# Side-chain substitutions in a minibinder against 5-carboxymethyl-2-hydroxymuconate Delta-isomerase

The starting design is a 64-residue minibinder that sets two helices against a short stretch of its target, 5-carboxymethyl-2-hydroxymuconate Delta-isomerase from Actinomycetes.

Target sequence: MPHLIIEYTADLDLHPDFDARALLGAGLQAVRDAGVYDMPTAKGRIRPLDVFSLDHPHSGKAFVSVVLRILPGRTVEQRRDTSRAITDAVVATLPAAAAVTVSTEVVEMERESYTKVAVGVRPGTESR

Starting design: DEQRLADELLRAKRAYYAERDRLEAEYGPGSEPVREYSGVAFARLDRMFAEFLAARERRERRAR

A model of the two together, with the target as the first chain:
């Protein structure tokens, strides 16, 4: 049940070699390559932030914030290795000239308060 | 002026990706038509970005 959630300061879209789709794809690939996550159930999302604040607003600085939410079952070391791998993969997609901070956190969701339901899908009712 | 340049750049970038996707669908990724178009289009985007950065720098300097 991995949920990869990425937000970035919208002015990054102005960089010709910045590609939000490629960034999300690289993050998801890093999660897949870690080899300890259920990728068929993984969901990724990325969105620009039009309103944001940094230490020096309007300086042209930017950030990318990554959160991977998972159910319990991975060790601290596995989660640490995952966050490093995601960070490295995301950095590799960023424009070389951009002044960007990338932060990544792997967060365990509480299993007892996590609910997932599929609506409108019934196994064996698919038409041909 | 900075905002106008940003808007123009964003529109040009979206147009570039839309046309690249169309060409890739017709001729295949990495094909000569795609590479030729991408090279010209990207050079234009780089120039527009440099102009935008120059405008941003001028504004930030005046804001001191």
């Amino acid at each position: 049940m991995p949920h990869l959630i990425i937000e970035y300061t919208a002015d990054l879209d102005l960089h010709p070699d910045f590609d939000a789709r490629a960034l999300l794809g690289a993050g998801l690939q890093a999660v897949r390559d870690a080899g300890v996550y259920d990728m068929p159930t993984a969901k990724g999302r990325i969105r620009p932030l039009d309103v944001f604040s940094l230490d020096h607003p309007h300086s042209g600085k930017a950030f990318v914030s990554v959160v991977l939410r998972i159910l319990p079952g991975r060790t601290v070391e596995q989660r640490r290795d995952t966050s490093r791998a995601i960070t490295d993969a995301v950095v590799a997609t960023l424009p070389a000239a951009a002044a960007v901070t990338v932060s990544t956190e792997v967060v365990e969701m509480e299993r007892e308060s996590y609910t997932k339901v599929a609506v409108g899908v019934r196994p064996g009712t698919e038409s041909r | 002026d900075e905002q106008r340049l940003a808007d123009e750049l964003l529109r040009a970038k979206r147009a570039y990706y839309a046309e690249r996707d169309r060409l890739e669908a017709e001729y295949g990724p990495g094909s000569e038509p795609v590479r030729e178009y991408s090279g010209v289009a990207f050079a234009r985007l780089d120039r527009m970005f440099a102009e935008f950065l120059a405008a941003r720098e001028r504004r930030e300097r005046r804001a001191r």

The binder's Ala6, Leu9 and Leu10 on the first helix, and Phe49 and Phe52 on the second, surround the target's Leu14. Binder residues Phe42, Leu45 and Phe49 lie against the target's Pro16, in the loop that follows. The binder's Lys13 hydrogen-bonds to the target backbone, and its Arg56 forms a salt bridge with the target's Asp11.

All structures and effects on binding described here are computational predictions, not measurements. Each trial modifies the baseline, the best design so far, and is compared with it.

## Trial 1. Positions 45 and 56

Histidine replaces the binder's Leu45, which rests on the target's Pro16, and glutamine replaces Arg56, the partner of the target's Asp11. The pair is predicted to weaken binding and is not kept. No reliable pose emerges. Either the added polarity beside the proline or the lost charge could be responsible.

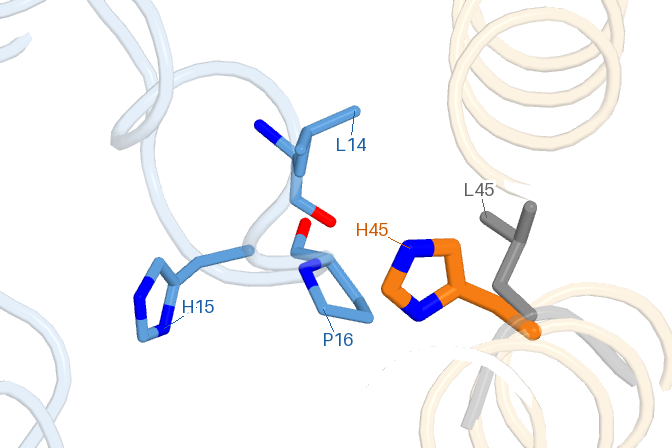
Histidine in place of Leu45, overlaid on the earlier pose near target Leu14, His15 and Pro16, with the old side chain gray, the new one orange and target residues blue. Each close-up shows one of several predicted models, with close polar atoms joined by dashes; the text follows the consensus of the predictions, so the two can differ.

## Trial 2. Position 49

Methionine takes the place of the binder's Phe49, which lies across the target's Leu14, His15 and Pro16. The variant ranks worse, and phenylalanine stays. Its placement is uncertain, but a flexible, unbranched chain may fill this space less securely.

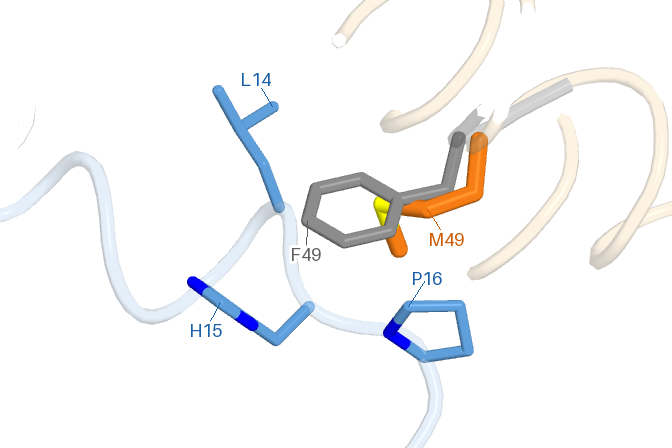
Methionine in place of Phe49, overlaid on the earlier pose beside target Leu14, His15 and Pro16.

## Trial 3. Position 17

The binder's Tyr17, which only grazes the target's Pro16, Phe18 and Asp19, becomes arginine. Predicted binding is improved, and Arg17 enters the baseline. It lies against Asp19, forms a salt bridge with it and hydrogen-bonds to the backbone of Phe18. The gain probably comes from giving this acidic loop a complementary charge.

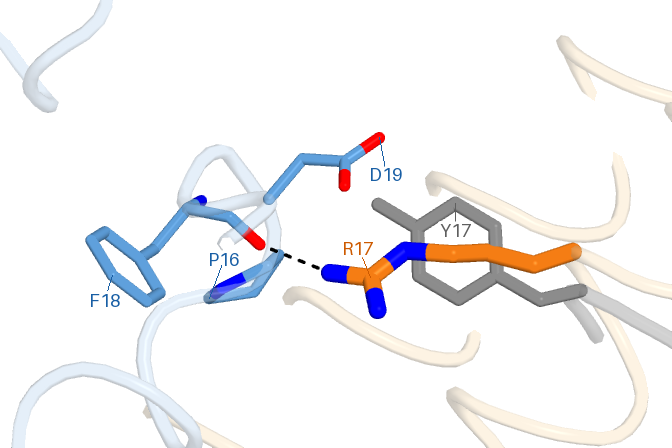
Arginine in place of Tyr17, with target Pro16, Phe18 and Asp19.

## Trial 4. Position 56

This trial puts lysine in place of the binder's Arg56, which pairs with the target's Asp11. The variant underperforms in silico and is set aside. It has no dependable pose, yet the result suggests that charge alone is insufficient. Arginine's reach and broad guanidinium group may both matter.

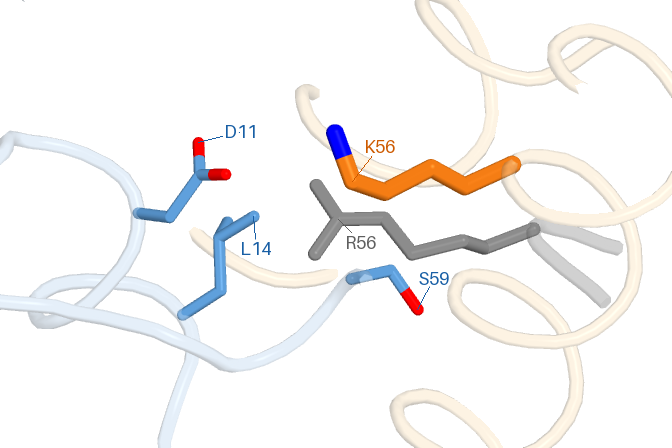
Lysine in place of Arg56, with target Asp11, Leu14 and Ser59.

## Trial 5. Position 42

Histidine is substituted for the binder's Phe42, which in the baseline leans on the target's Pro16 and Asp17. The change is predicted to strengthen binding and is carried forward. His42 hydrogen-bonds to Asp17, and elsewhere the binder's Glu60 gains a salt bridge with the target's Lys61. A polar ring plausibly suits the carboxylate better than a hydrocarbon ring does.

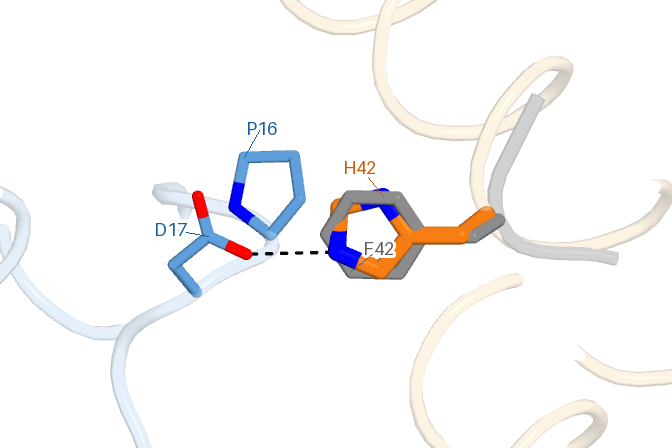
Histidine in place of Phe42, with target Pro16 and Asp17.

## Trial 6. Position 46

Glycine replaces the binder's Asp46, a residue in marginal contact with the target's Pro16. This design is inferior by the score, so aspartate remains. The contact is just as faint afterwards and explains nothing, although glycine's flexibility may destabilize the second helix.

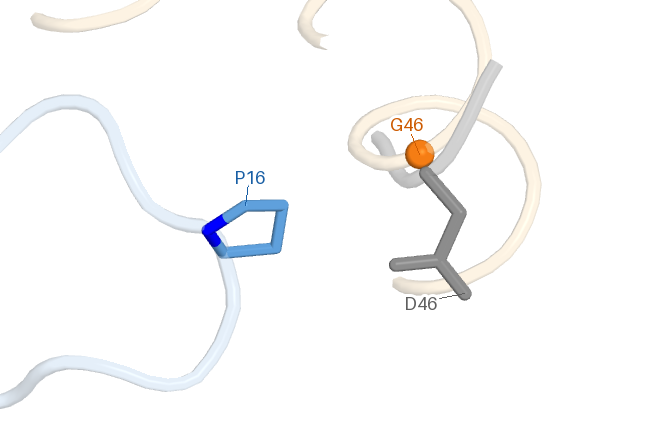
Glycine in place of Asp46, with target Pro16.

## Trial 7. Position 6

The binder's Ala6, which sits against the target's Leu14, becomes glutamate. Predicted binding is reduced, and alanine is retained. Glu6 still touches Leu14, so the likely cost is a charged group placed beside a hydrophobic side chain, on an already acidic stretch of the target.

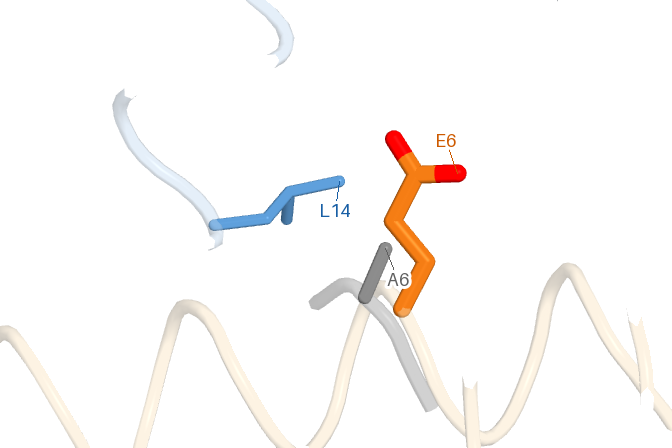
Glutamate in place of Ala6, with target Leu14.

## Trial 8. Position 9

Tryptophan is tried in place of the binder's Leu9, another neighbour of the target's Leu14. The variant ranks far worse and is discarded. It cannot be placed with confidence, perhaps because the indole is too large for the space around Leu14.

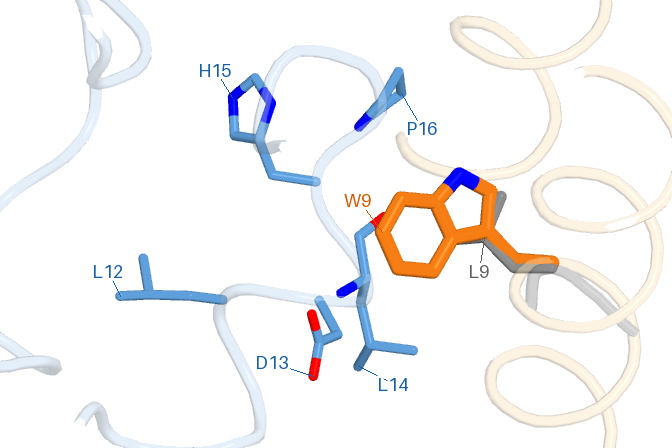
Tryptophan in place of Leu9, overlaid on the earlier pose beside target residues Leu12 to Pro16.

## Trial 9. Position 53

Tyrosine replaces the binder's Leu53, which makes no consistent contact with the target. The substitution is predicted to weaken binding greatly, and the baseline stands. With no reliable pose, the cause is unclear. One possibility is that the new ring crowds the binder's Phe49, a helical turn away.

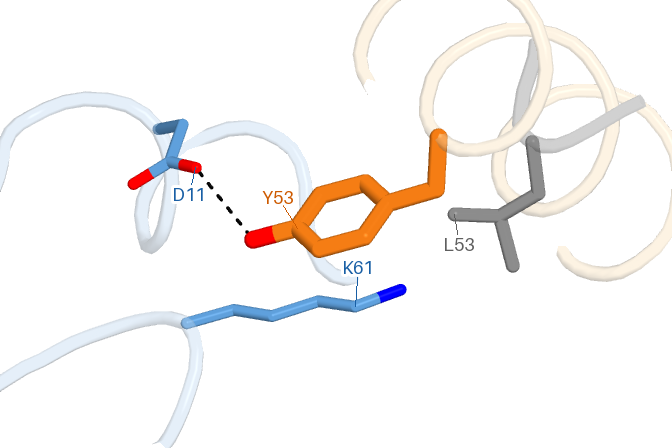
Tyrosine in place of Leu53, with target Asp11 and Lys61.

## Trial 10. Positions 49 and 53

Here the binder has leucine in place of Phe49, which covers the target's Leu14, His15 and Pro16, and tyrosine in place of the non-contacting Leu53. The combination outperforms the baseline in silico, and both substitutions are adopted.

Leu49 keeps the contacts with Leu14 and His15, while Tyr53 brushes the target's Asp11, His15 and Gly60. The binder loses Arg17's backbone hydrogen bond and Glu60's salt bridge. Since this variant differs from that of trial 9 only at position 49, the smaller leucine appears to make the tyrosine tolerable, possibly by leaving it room.

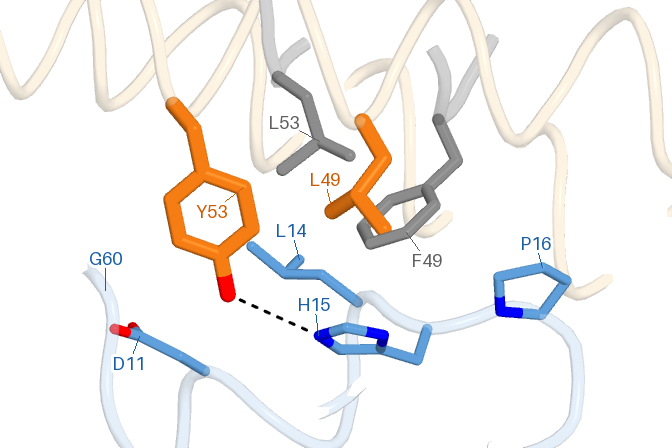
Leucine in place of Phe49 and tyrosine in place of Leu53, with target Asp11, Leu14, His15, Pro16 and Gly60.

## Trial 11. Positions 17 and 53

Lysine replaces the binder's Arg17, the partner of the target's Asp19, and leucine returns in place of the lightly engaged Tyr53. Predicted binding is essentially unchanged, so Arg17 and Tyr53 stay. Lys17 preserves the salt bridge, Leu53 has no steady contact, and the binder's Glu60 again pairs with the target's Lys61. Unless the effects cancel, either cation serves at position 17 and the tyrosine contributes little at this stage.

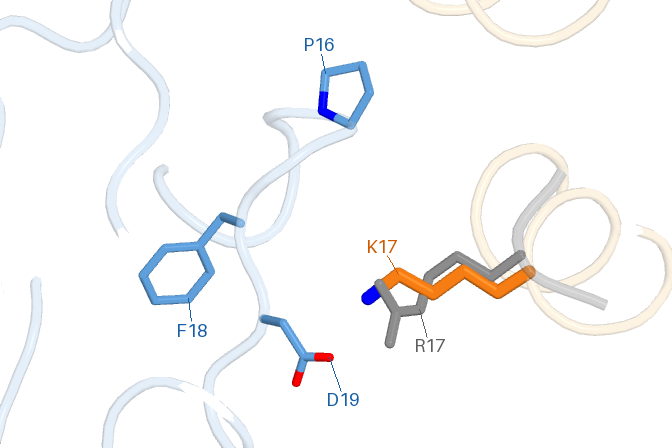
Lysine in place of Arg17, with target Pro16, Phe18 and Asp19.

## Trial 12. Position 49

Glutamine is substituted for the binder's Leu49, which touches the target's Leu14 and His15. The variant is far inferior by the score and is dropped. Gln49 reaches His15 but loses Leu14, suggesting that a polar amide cannot stand in for this hydrophobic contact.

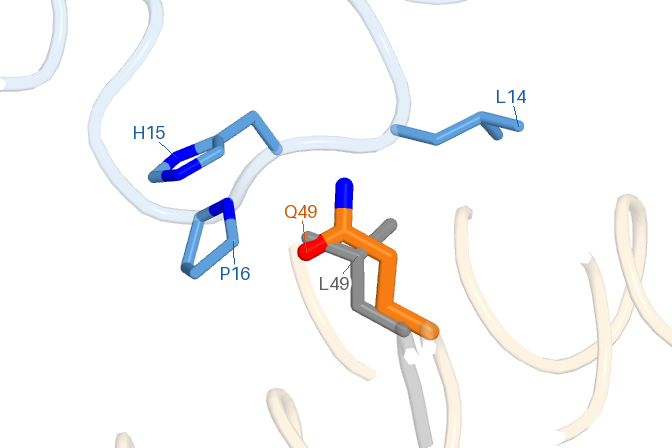
Glutamine in place of Leu49, with target Leu14, His15 and Pro16.

## Trial 13. Position 49

The binder's Leu49, still against the target's Leu14 and His15, is now exchanged for tryptophan. Predicted binding is sharply reduced, and leucine remains. No trustworthy pose is found, and excess bulk is the probable cause. Together with methionine and glutamine, this points to a need for the right shape as well as hydrophobicity.

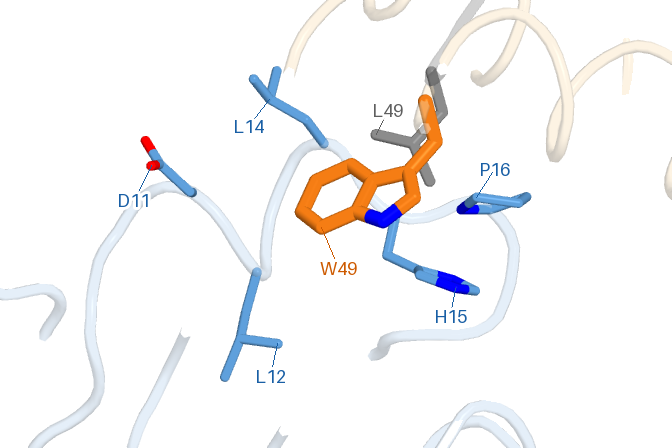
Tryptophan in place of Leu49, overlaid on the earlier pose beside target Asp11, Leu12, Leu14, His15 and Pro16.

## Trial 14. Position 16

Lysine takes the place of the binder's Tyr16, which skims the target's Pro16 and Asp17. The design ranks much worse and is not kept. Lys16 only brushes the proline, and the binder's Arg17 stops resting on the target's Asp19. Such small changes hardly explain the large loss, though the ring may help shelter the proline or brace the binder's helices.

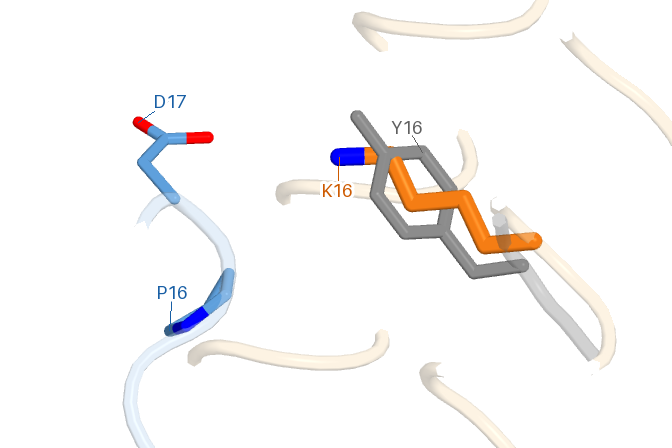
Lysine in place of Tyr16, with target Pro16 and Asp17.

## Trial 15. Position 13

Arginine replaces the binder's Lys13, which hydrogen-bonds to the backbone of the target's Asp13, His15 and Phe18 and lies against His15 and Pro16. This is predicted to weaken binding, so lysine stays. Arg13 keeps the hydrogen bonds but leans on Leu14 instead of His15. The binder's Leu10 and Arg17 also stop packing against target Asp13 and Asp19, respectively. The larger head group may fit less neatly and displace its neighbours.

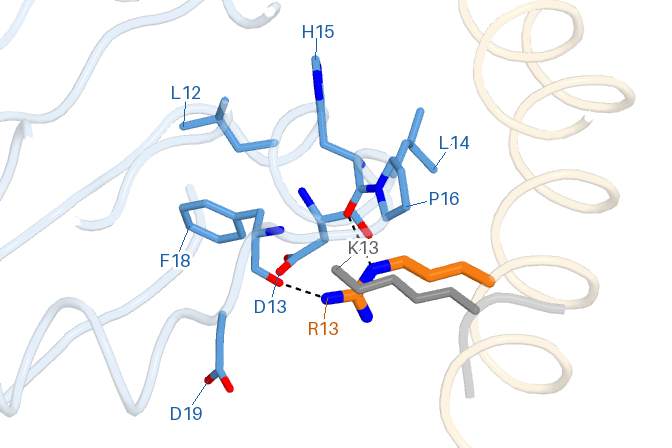
Arginine in place of Lys13, with target Leu12 to Pro16, Phe18 and Asp19.

## Trial 16. Position 45

Phenylalanine is introduced in place of the binder's Leu45, which rests on the target's Pro16. The variant outperforms the baseline by a wide margin in silico and succeeds it.

Phe45 also lies on Pro16, and an aromatic face is generally a good partner for a proline ring. Farther along the helix, Tyr53 gains a hydrogen bond to the target's Asp11, and Arg56 settles against the target's Asp11 and Phe52. The binder's Leu10, Arg17 and His42 give up packing on target Asp13, Asp19 and Pro16, respectively. The benefit may therefore come partly from a reseating of the binder.

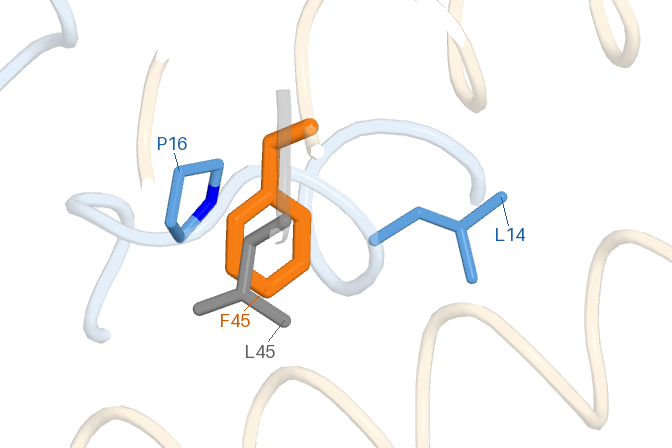
Phenylalanine in place of Leu45, with target Leu14 and Pro16.

## Trial 17. Position 13

Aspartate replaces the binder's Lys13, the hydrogen-bond donor to the backbone of the target's Asp13, His15 and Phe18. Predicted binding is greatly reduced, and the substitution is rejected. The pose is unresolved, but a short, negative side chain cannot donate those bonds and would probably be repelled by the carbonyl oxygens.

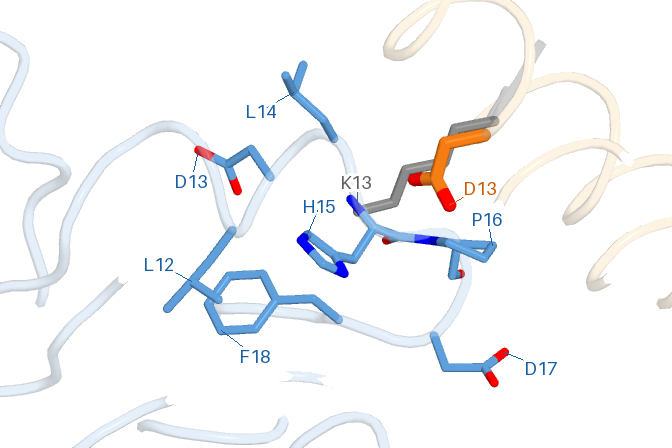
Aspartate in place of Lys13, overlaid on the earlier pose beside target residues Leu12 to Phe18.

## Trial 18. Position 60

The binder's Glu60, which has no persistent target contact in this baseline, becomes arginine. The variant ranks about level, and glutamate is retained. Arg60 merely grazes the target's Phe52, so the position seems too peripheral for a charge reversal to matter.

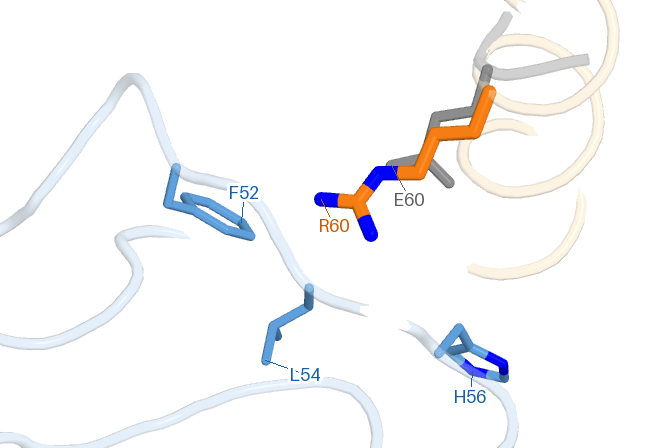
Arginine in place of Glu60, with target Phe52, Leu54 and His56.

## Trial 19. Position 60

Tyrosine is tried in place of the same unengaged binder residue, Glu60. Predicted binding is about the same, and the baseline is kept. Tyr60 makes only glancing contact with the target's Phe52. The binder's Leu10 regains target Asp13, while Arg56 loses its packing on target Asp11. The ring apparently finds too little surface to be useful.

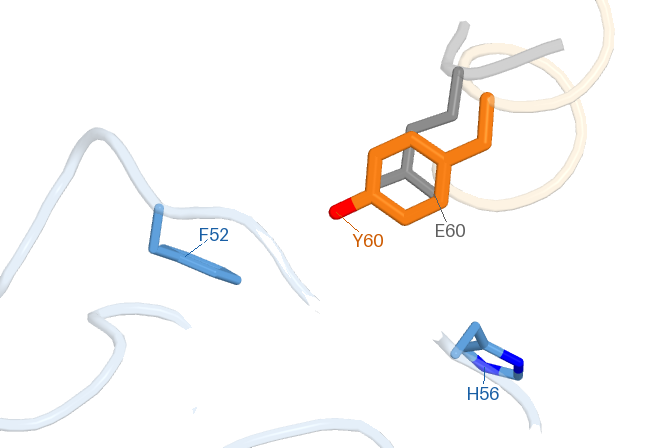
Tyrosine in place of Glu60, with target Phe52 and His56.

## The resulting design

The best design is that of trial 16, which carries Arg17, His42, Phe45, Leu49 and Tyr53. It ranks far better than the starting design, and its interface is predicted with confidence.

Final design: DEQRLADELLRAKRAYRAERDRLEAEYGPGSEPVREYSGVAHARFDRMLAEFYAARERRERRAR

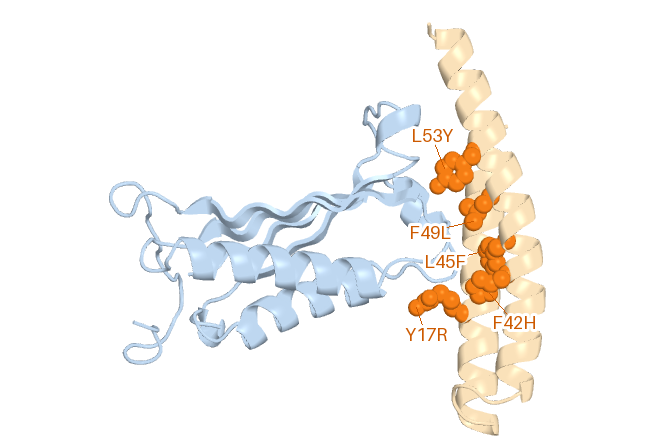
The final complex, with the target pale blue, the binder pale orange and side chains that differ from the start as orange spheres.

## What the predictions favor against this target

The interface centres on the target's Leu14 and Pro16. Around Leu14, the predictions favor a close-fitting hydrophobic surround, supplied by the binder's Ala6, Leu9, Leu10, Leu49 and Phe52, although Leu10 and Phe52 are never varied. Against Pro16 they favor aromatic rings at binder positions 16 and 45.

The polar contacts call for specific partners. Lysine at binder position 13 is preferred for the target's backbone, and arginine at 56 for the target's Asp11. Histidine at 42 suits the target's Asp17, while arginine at 17, or probably lysine, suits its Asp19. Tyrosine at 53 ultimately hydrogen-bonds to the target's Asp11 and His15, but is tolerated with leucine at 49 and not with phenylalanine. Binder position 60 accepts varied chemistry.

The predictions disfavor tryptophan at binder positions 9 and 49, methionine or glutamine at 49, acidic residues at 6 and 13, lysine at 16 and glycine at 46. Even an exchange between lysine and arginine is predicted to weaken binding at 13 and 56, where shape appears to matter along with charge.